# Editing a minibinder against a Deinococcus glutamate ligase domain-containing protein

Target sequence: MSAHSMTCCGCTAHPARLERFQVDGRTILIDGAHNPHATRALADALQGTGVHTLLFGNLARKDTGATLDPLLPLTPLRVFTAPGDLATPPRELAATHAGEAVPDMTAALDRALALTPPGGTLLVTGSLYLAGHVRAQLLALTP

Starting binder sequence: MTETERLAEFFYQYLPTRSSSYKDRFLELVGDREEIRAAYAAAGDDESKFAAVFEDAYDKLEAEE

The predicted pose of the binder on its target:
Amino acid sequence: MSAHSMTCCGCTAHPARLERFQVDGRTILIDGAHNPHATRALADALQGTGVHTLLFGNLARKDTGATLDPLLPLTPLRVFTAPGDLATPPRELAATHAGEAVPDMTAALDRALALTPPGGTLLVTGSLYLAGHVRAQLLALTP
Amino acid sequence: MTETERLAEFFYQYLPTRSSSYKDRFLELVGDREEIRAAYAAAGDDESKFAAVFEDAYDKLEAEE
Repeated sequence: MSAHSMTCCGCTAHPARLERFQVDGRTILIDGAHNPHATRALADALQGTGVHTLLFGNLARKDTGATLDPLLPLTPLRVFTAPGDLATPPRELAATHAGEAVPDMTAALDRALALTPPGGTLLVTGSLYLAGHVRAQLLALTP
Repeated sequence: MTETERLAEFFYQYLPTRSSSYKDRFLELVGDREEIRAAYAAAGDDESKFAAVFEDAYDKLEAEE
């Protein structure tokens, strides 16, 4: 299964640019947006499409608050995770916004999927590293 | 395909394999950009630091476009 065969219609041709996966009846959208300009564009594209759950993690070297803000109106159901040792601590995000802190990215994806009902959409974004990790995790699950 | 798009695709394809060739390929894509190369050298083999260097390089190349 190649990365190009998983690119959704009407989206970019590149992996991690609103790339679509299906897992147990759930749609997973992966986007590498990691700065406020990118997440604003992403949120505009996804407004009204029915995002159920957000999995978000951002590097502390970025303006994480401004990067997260455009995504908040998409859904109140959020899992915050840590894309590596240099991530904005997920507990800080969960202290400020509704959501759960799950620092381990593998566990965070499992939790976010558990929160997403069949037919629901999970958005994964906030970091290229998170996008790459989750994509690799999903590809290992889909033979 | 733009340099930033090539860099994103390269990182995304090669990170899961953890192959040493992805680091050589990164240096090819960033070229003579001294600031990026210095940050890369400072990161060494630390994958978390490299991920940060990668995102900073991506943002810099995107701003150039």

The target was a glutamate ligase domain-containing protein from an unclassified Deinococcus, possibly just one domain of it. The binder was a 65-residue miniprotein, edited by a script. Every structure and binding verdict here came from computation, not experiment.

The site centred on a target helix running through Leu128, Tyr129 and Ala136. Target loops flanked it, bringing in His14 and Pro15 as well as a polar patch of His34, Arg61 and Lys62. The binder's helix 1 lay against the target helix and the His14 loop, while its helix 4 spanned target Leu128 and the polar patch.

Each candidate was compared with the parent sequence, meaning the best design up to that point.

## p.Glu55Arg

Swapping glutamate for arginine in binder helix 4 put the candidate behind in the prediction. Binder Glu55 had nestled among target His34, Leu59, Lys62 and Leu128, with hydrogen bonds to Ser127 and the Leu128 backbone. The arginine version could not be placed reliably. A longer, positive side chain probably suited neither those bonds nor the nearby lysine, and the edit was dropped.

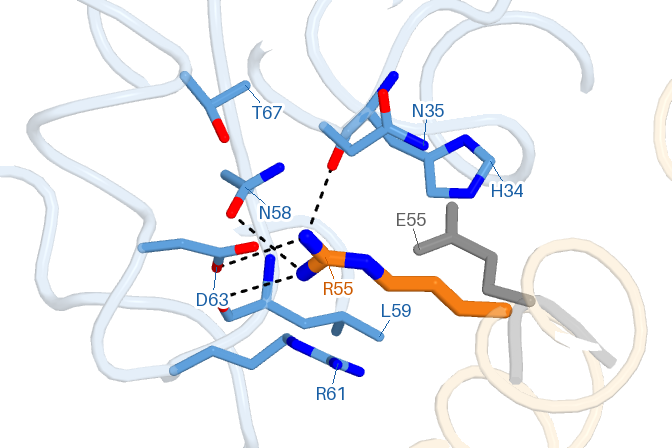
Close-up of p.Glu55Arg, with the old side chain gray, the new one orange, and target residues including His34, Leu59 and Arg61 blue. Throughout, dashed lines are the polar contacts of just the one model drawn; a bond that most other predictions lack is treated as absent in the text.

## p.Phe11Trp

With tryptophan replacing phenylalanine in binder helix 1, the candidate came out far ahead in the prediction. Binder Phe11 had rested against target Leu128 and Tyr129. Tryptophan kept both contacts and added a hydrogen bond to the Leu128 backbone. Its broader ring carries an NH donor that phenylalanine lacks, which plausibly explained the gain.

Other contacts shifted too: binder Tyr12 and Glu55 lost their hydrogen bonds to target Glu19 and Ser127, respectively. This candidate became the parent sequence.

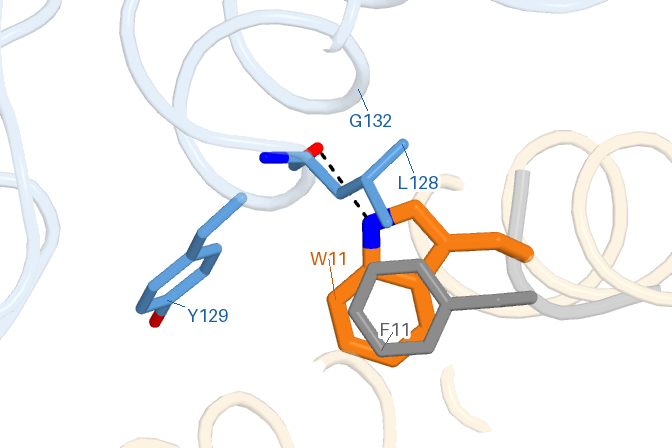
The p.Phe11Trp edit beside target Leu128, Tyr129 and Gly132.

## p.Glu5Phe

Phenylalanine in place of glutamate, early in binder helix 1, left the candidate far behind in the prediction. Binder Glu5 had touched target His14, and the new ring reached both His14 and Pro15. The contacts alone did not explain the setback, though losing the negative charge may have mattered. Glu5 stayed.

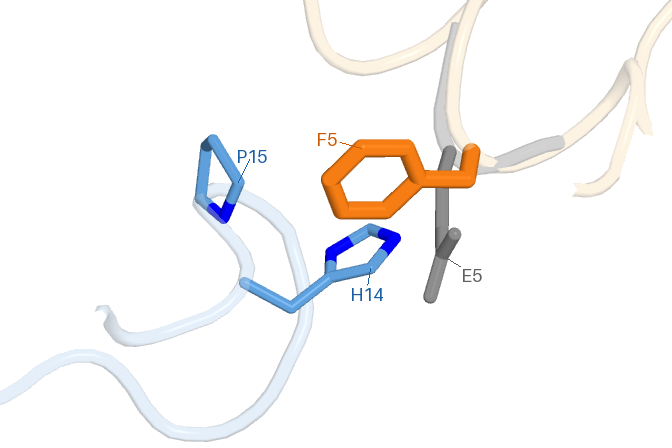
The p.Glu5Phe edit with target His14 and Pro15.

## p.Glu47Arg

This candidate traded a glutamate in binder helix 4 for arginine and came out far behind in the prediction. In the parent sequence, binder Glu47 lay against target Tyr129 and formed a hydrogen bond with it. Arginine only grazed that tyrosine. A carboxylate can accept a hydrogen bond from a tyrosine hydroxyl, whereas arginine's side chain is a donor, so the swap likely cost both a polar partner and a close fit. It was discarded.

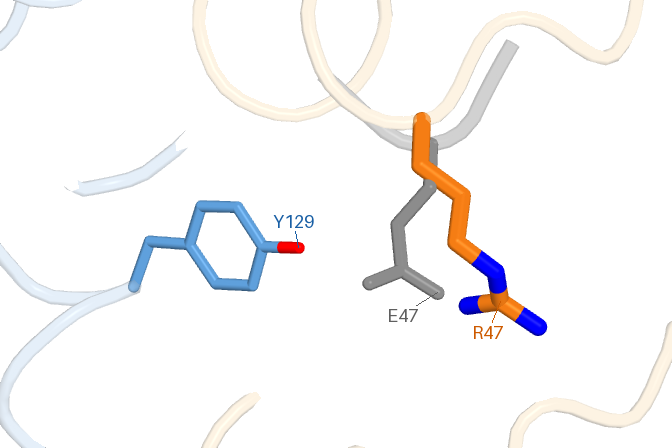
The p.Glu47Arg edit next to target Tyr129.

## p.Glu55Gly

The prediction placed glycine at position 55, in binder helix 4, far behind the parent sequence. The glutamate had contacted target His34, Leu59, Lys62, Ser127 and Leu128, and hydrogen-bonded to the Leu128 backbone. With glycine, no dependable binding arrangement emerged. Glycine has no side chain to fill that space and also tends to loosen helices, and either could have contributed. The parent sequence was kept.

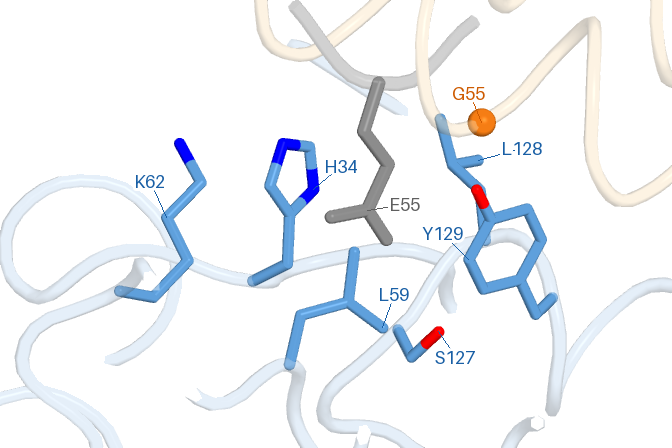
The p.Glu55Gly edit among target residues including His34, Lys62 and Leu128.

## p.Glu55Ile

Isoleucine at the same binder position came out far behind in the prediction. The model gave no trustworthy placement, so there were no new contacts to interpret. Isoleucine offers hydrophobic bulk, but its side chain cannot reproduce glutamate's hydrogen bond to the backbone of target Leu128. Bulk alone was apparently not enough, and the edit was set aside.

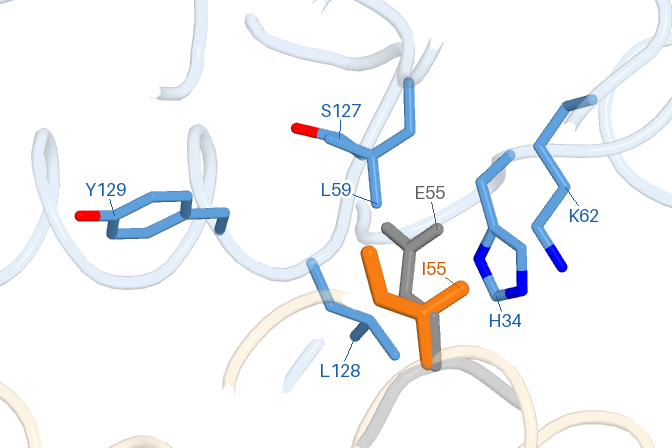
The p.Glu55Ile variant laid onto the parent sequence's pose, near target Leu59, Ser127 and Leu128.

## p.Glu55Lys

Changing binder Glu55 to lysine sent the candidate far behind in the prediction. Its position on the target was uncertain. Lysine is flexible and polar like glutamate, but would bring a positive charge alongside target Lys62. Taken with arginine, glycine and isoleucine, the result suggested that this spot favored a negatively charged hydrogen-bond acceptor. Glutamate remained.

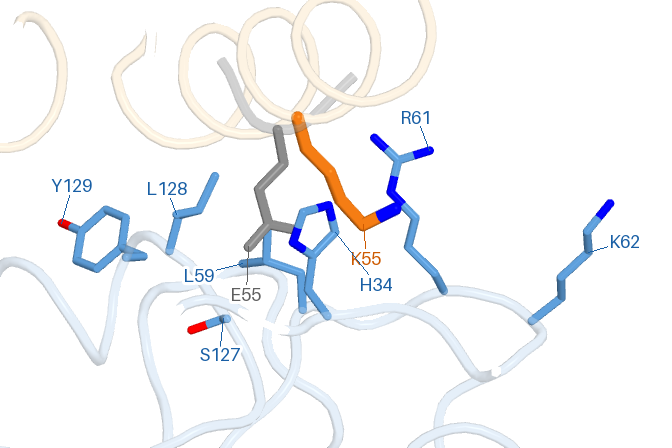
The p.Glu55Lys edit with target residues including Arg61, Lys62 and Leu128.

## p.Glu47Phe

A candidate with phenylalanine at position 47 of binder helix 4 came out behind in the prediction. The ring still leaned on target Tyr129, but glutamate's hydrogen bond was gone, and binder Leu15 lost its own contact with that tyrosine. Retaining some packing may explain why phenylalanine cost less than arginine had. The edit was not carried forward.

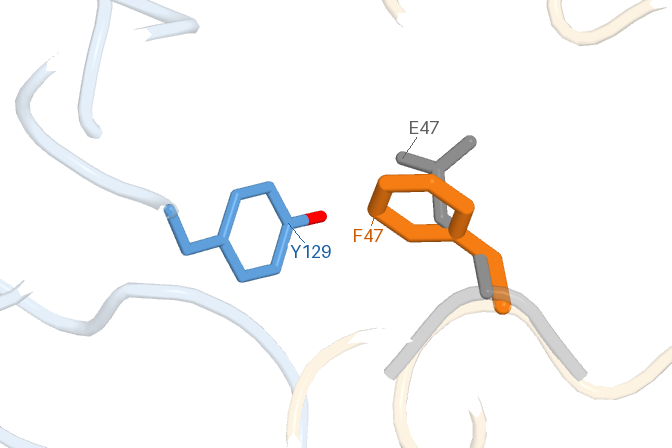
The p.Glu47Phe edit beside target Tyr129.

## p.Glu5Lys

Reversing the charge at position 5 of binder helix 1 put the candidate far behind in the prediction. Glutamate had sat against target His14, whereas the lysine variant found no convincing fit. Target Arg17 lay nearby, so a preference for negative charge here could account for both the lysine and phenylalanine results. The binder kept Glu5.

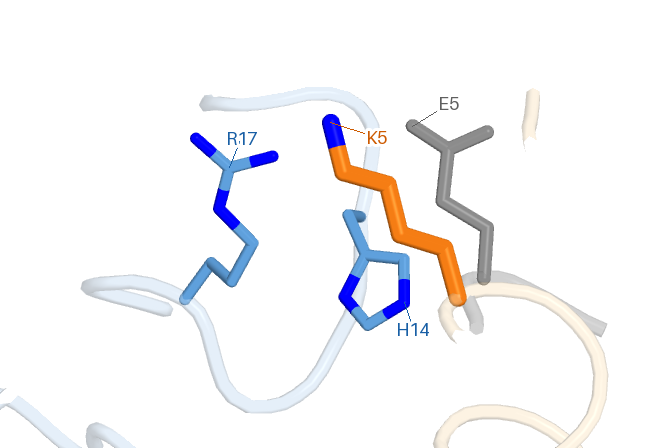
The p.Glu5Lys edit with target His14 and Arg17.

## p.Tyr12Val

When valine replaced tyrosine in binder helix 1, the candidate came out behind in the prediction. Binder Tyr12 had covered target Pro15, Gly132 and Arg135. Valine held on to Pro15 and Arg135 but no longer reached Gly132. A glycine leaves room on a helix surface for a large side chain, and valine was probably too short to use it. Tyrosine was retained.

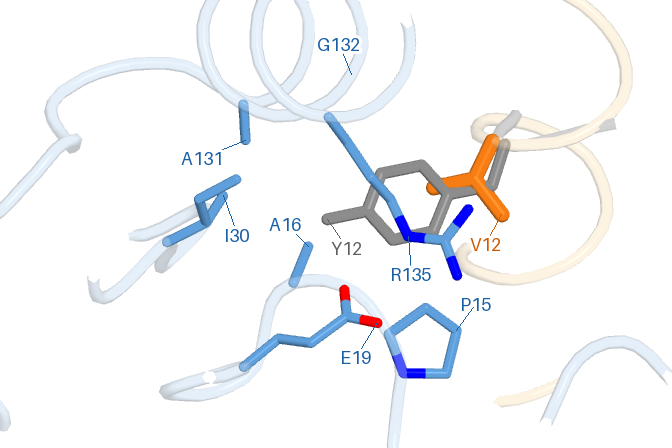
The p.Tyr12Val edit among target residues including Pro15, Gly132 and Arg135.

## p.Asp59Glu

Lengthening an aspartate in binder helix 4 to glutamate left the candidate behind in the prediction. Binder Asp59 had touched and hydrogen-bonded to target His34 while forming a salt bridge with Lys62. Glutamate preserved the bridge but exchanged His34 for a hydrogen bond to target Asn35. Binder Glu47 also lost its hold on target Tyr129. Since the charge was unchanged, reach seemed to matter, and aspartate stayed.

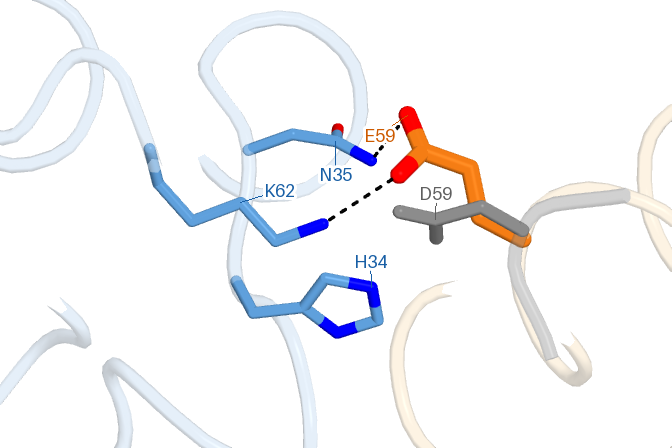
The p.Asp59Glu edit with target His34, Asn35 and Lys62.

## p.Tyr58Lys

Lysine in place of tyrosine in binder helix 4 came out far behind in the prediction. Binder Tyr58 had lain against both target His34 and Leu128, but lysine met only His34. New hydrogen bonds elsewhere, to target His34 and Asn35, did not make up the difference. A slender, charged side chain was probably a poor substitute for a ring beside the hydrophobic leucine. The edit was dropped.

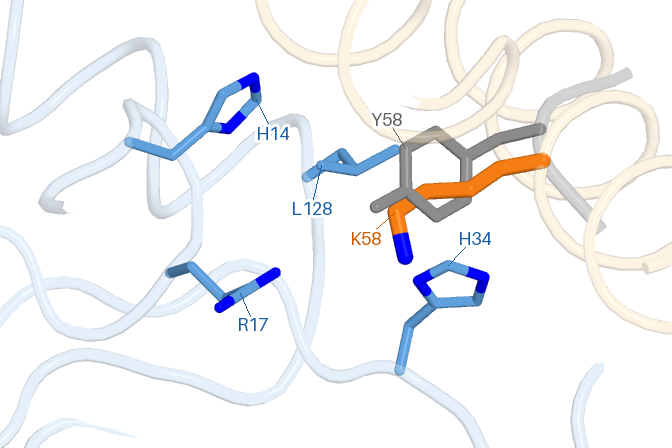
The p.Tyr58Lys edit with target His14, Arg17, His34 and Leu128.

## p.Tyr12Phe

Removing the hydroxyl from Tyr12 in binder helix 1 put the candidate far behind in the prediction. Phenylalanine kept the contacts with target Pro15, Gly132 and Arg135 and added Ala16 and Ala131. Meanwhile, binder Ala8 and Glu55 lost touch with target Pro15 and Ser127, respectively.

These changes did not readily explain so large a drop. The hydroxyl made no hydrogen bond to the target in the parent sequence, and valine, which also lacks it, had cost less. The parent sequence stood.

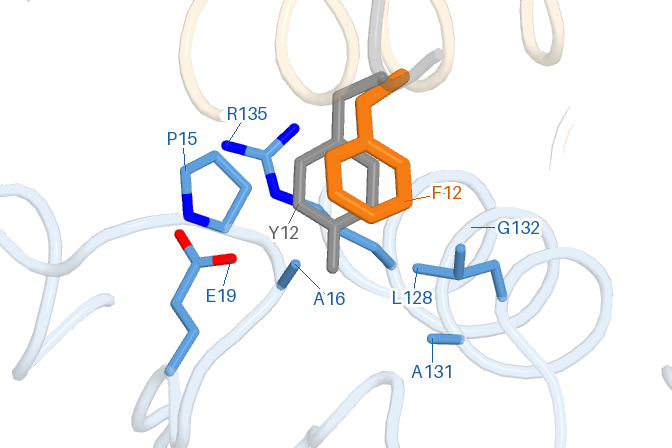
The p.Tyr12Phe edit near target residues including Pro15, Glu19 and Gly132.

## p.Asp56Gln

The candidate carrying neutral glutamine at position 56 of binder helix 4 came out behind in the prediction. Aspartate had formed salt bridges with target Arg61 and Lys62, while glutamine made no lasting contact with the target. Binder Asp59 lost its bridge to target Lys62 as well. Although hydrogen bonds appeared elsewhere, this basic patch seemed to need an acidic partner, and binder Asp56 was kept.

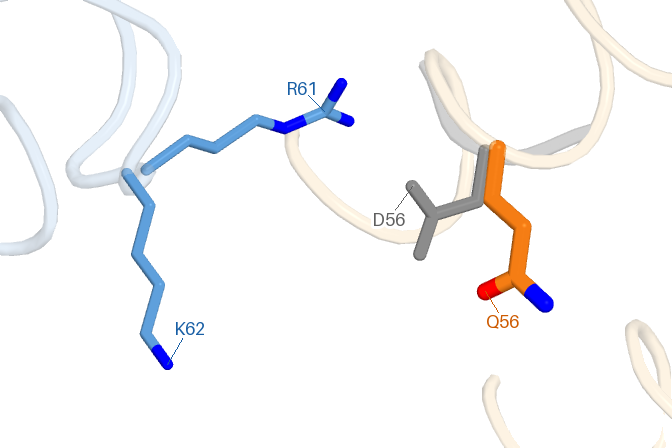
The p.Asp56Gln edit with target Arg61 and Lys62.

## p.Tyr58Met

With methionine at position 58 of binder helix 4, the candidate finished far behind in the prediction. Tyrosine had spanned target His34 and Leu128, but the methionine variant yielded no reliable complex. Since neither lysine nor this flexible hydrophobic residue could stand in, the flat aromatic shape may have been what counted. The edit was discarded.

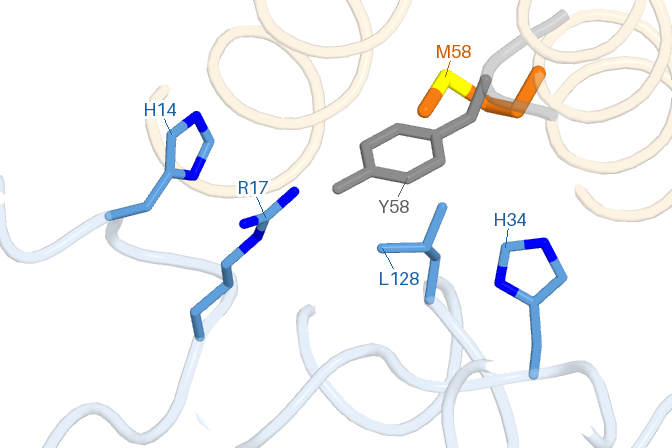
The p.Tyr58Met edit with target His14, Arg17, His34 and Leu128.

## p.Pro16Leu

Exchanging proline for leucine in binder helix 1 brought the candidate out ahead in the prediction. Binder Pro16 had only brushed target Ala136, whereas leucine settled against both Ala136 and Leu139. The longer side chain probably helped by extending hydrophobic contact along the target helix, and removing proline may also have eased the binder's own helix.

Salt bridges also appeared between binder Glu5 and target Arg17, and between binder Glu55 and target Lys62, while binder Tyr12 traded target Arg135 for Ala131. The edit was kept.

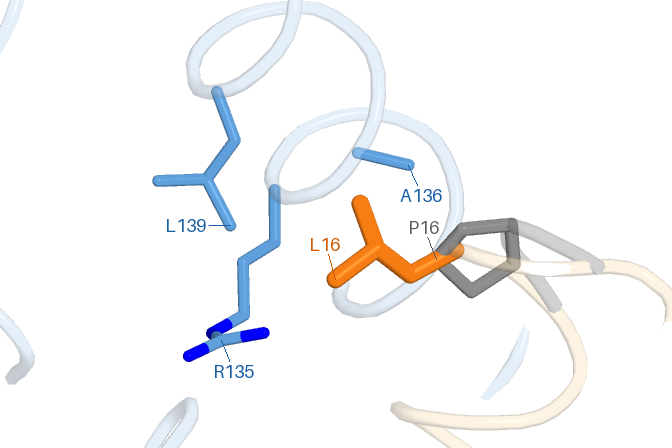
The p.Pro16Leu edit beside target Arg135, Ala136 and Leu139.

## The design with p.Phe11Trp and p.Pro16Leu

The best design carried these two edits. It came out far ahead of the starting binder in the prediction, with a confidently modelled interface.

Final binder sequence: MTETERLAEFWYQYLLTRSSSYKDRFLELVGDREEIRAAYAAAGDDESKFAAVFEDAYDKLEAEE

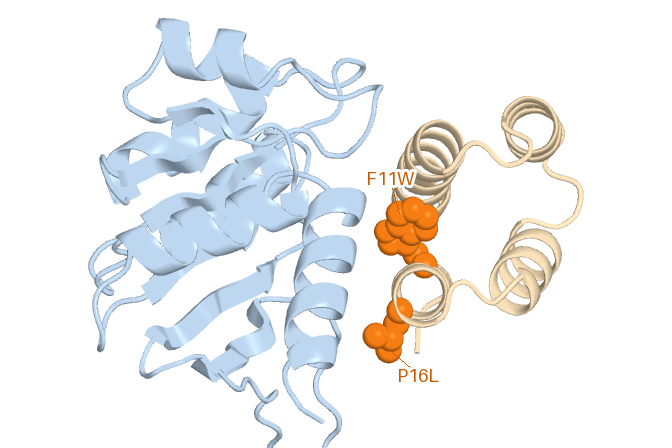
The whole final complex, with the target pale blue, the binder pale orange, and the side chains from p.Phe11Trp and p.Pro16Leu as orange spheres.

## What this target wanted from a binder

Along the target helix, the predictions favored large hydrophobic side chains: tryptophan at binder position 11, covering target Leu128 and Tyr129 while bonding to the backbone, and leucine at binder position 16, reaching target Ala136 and Leu139. Tyrosine was preferred at binder positions 12 and 58, over target Pro15 and Gly132 and against target His34 and Leu128, respectively.

Around that core, they favored acidic residues. Binder Glu55 bonded to the backbone of target Leu128 and tolerated none of the replacements tried. Binder Asp56 paired with target Arg61 and Lys62, and binder Asp59 with target His34 and Lys62. Glutamates at binder positions 5 and 47 engaged target Arg17 and Tyr129, respectively.

The changes to avoid, according to the predictions, were neutralizing or reversing the binder's interface acids, lengthening Asp59, and replacing Tyr12 or Tyr58. Even a conservative swap, or one that touched more of the target, could weaken predicted binding.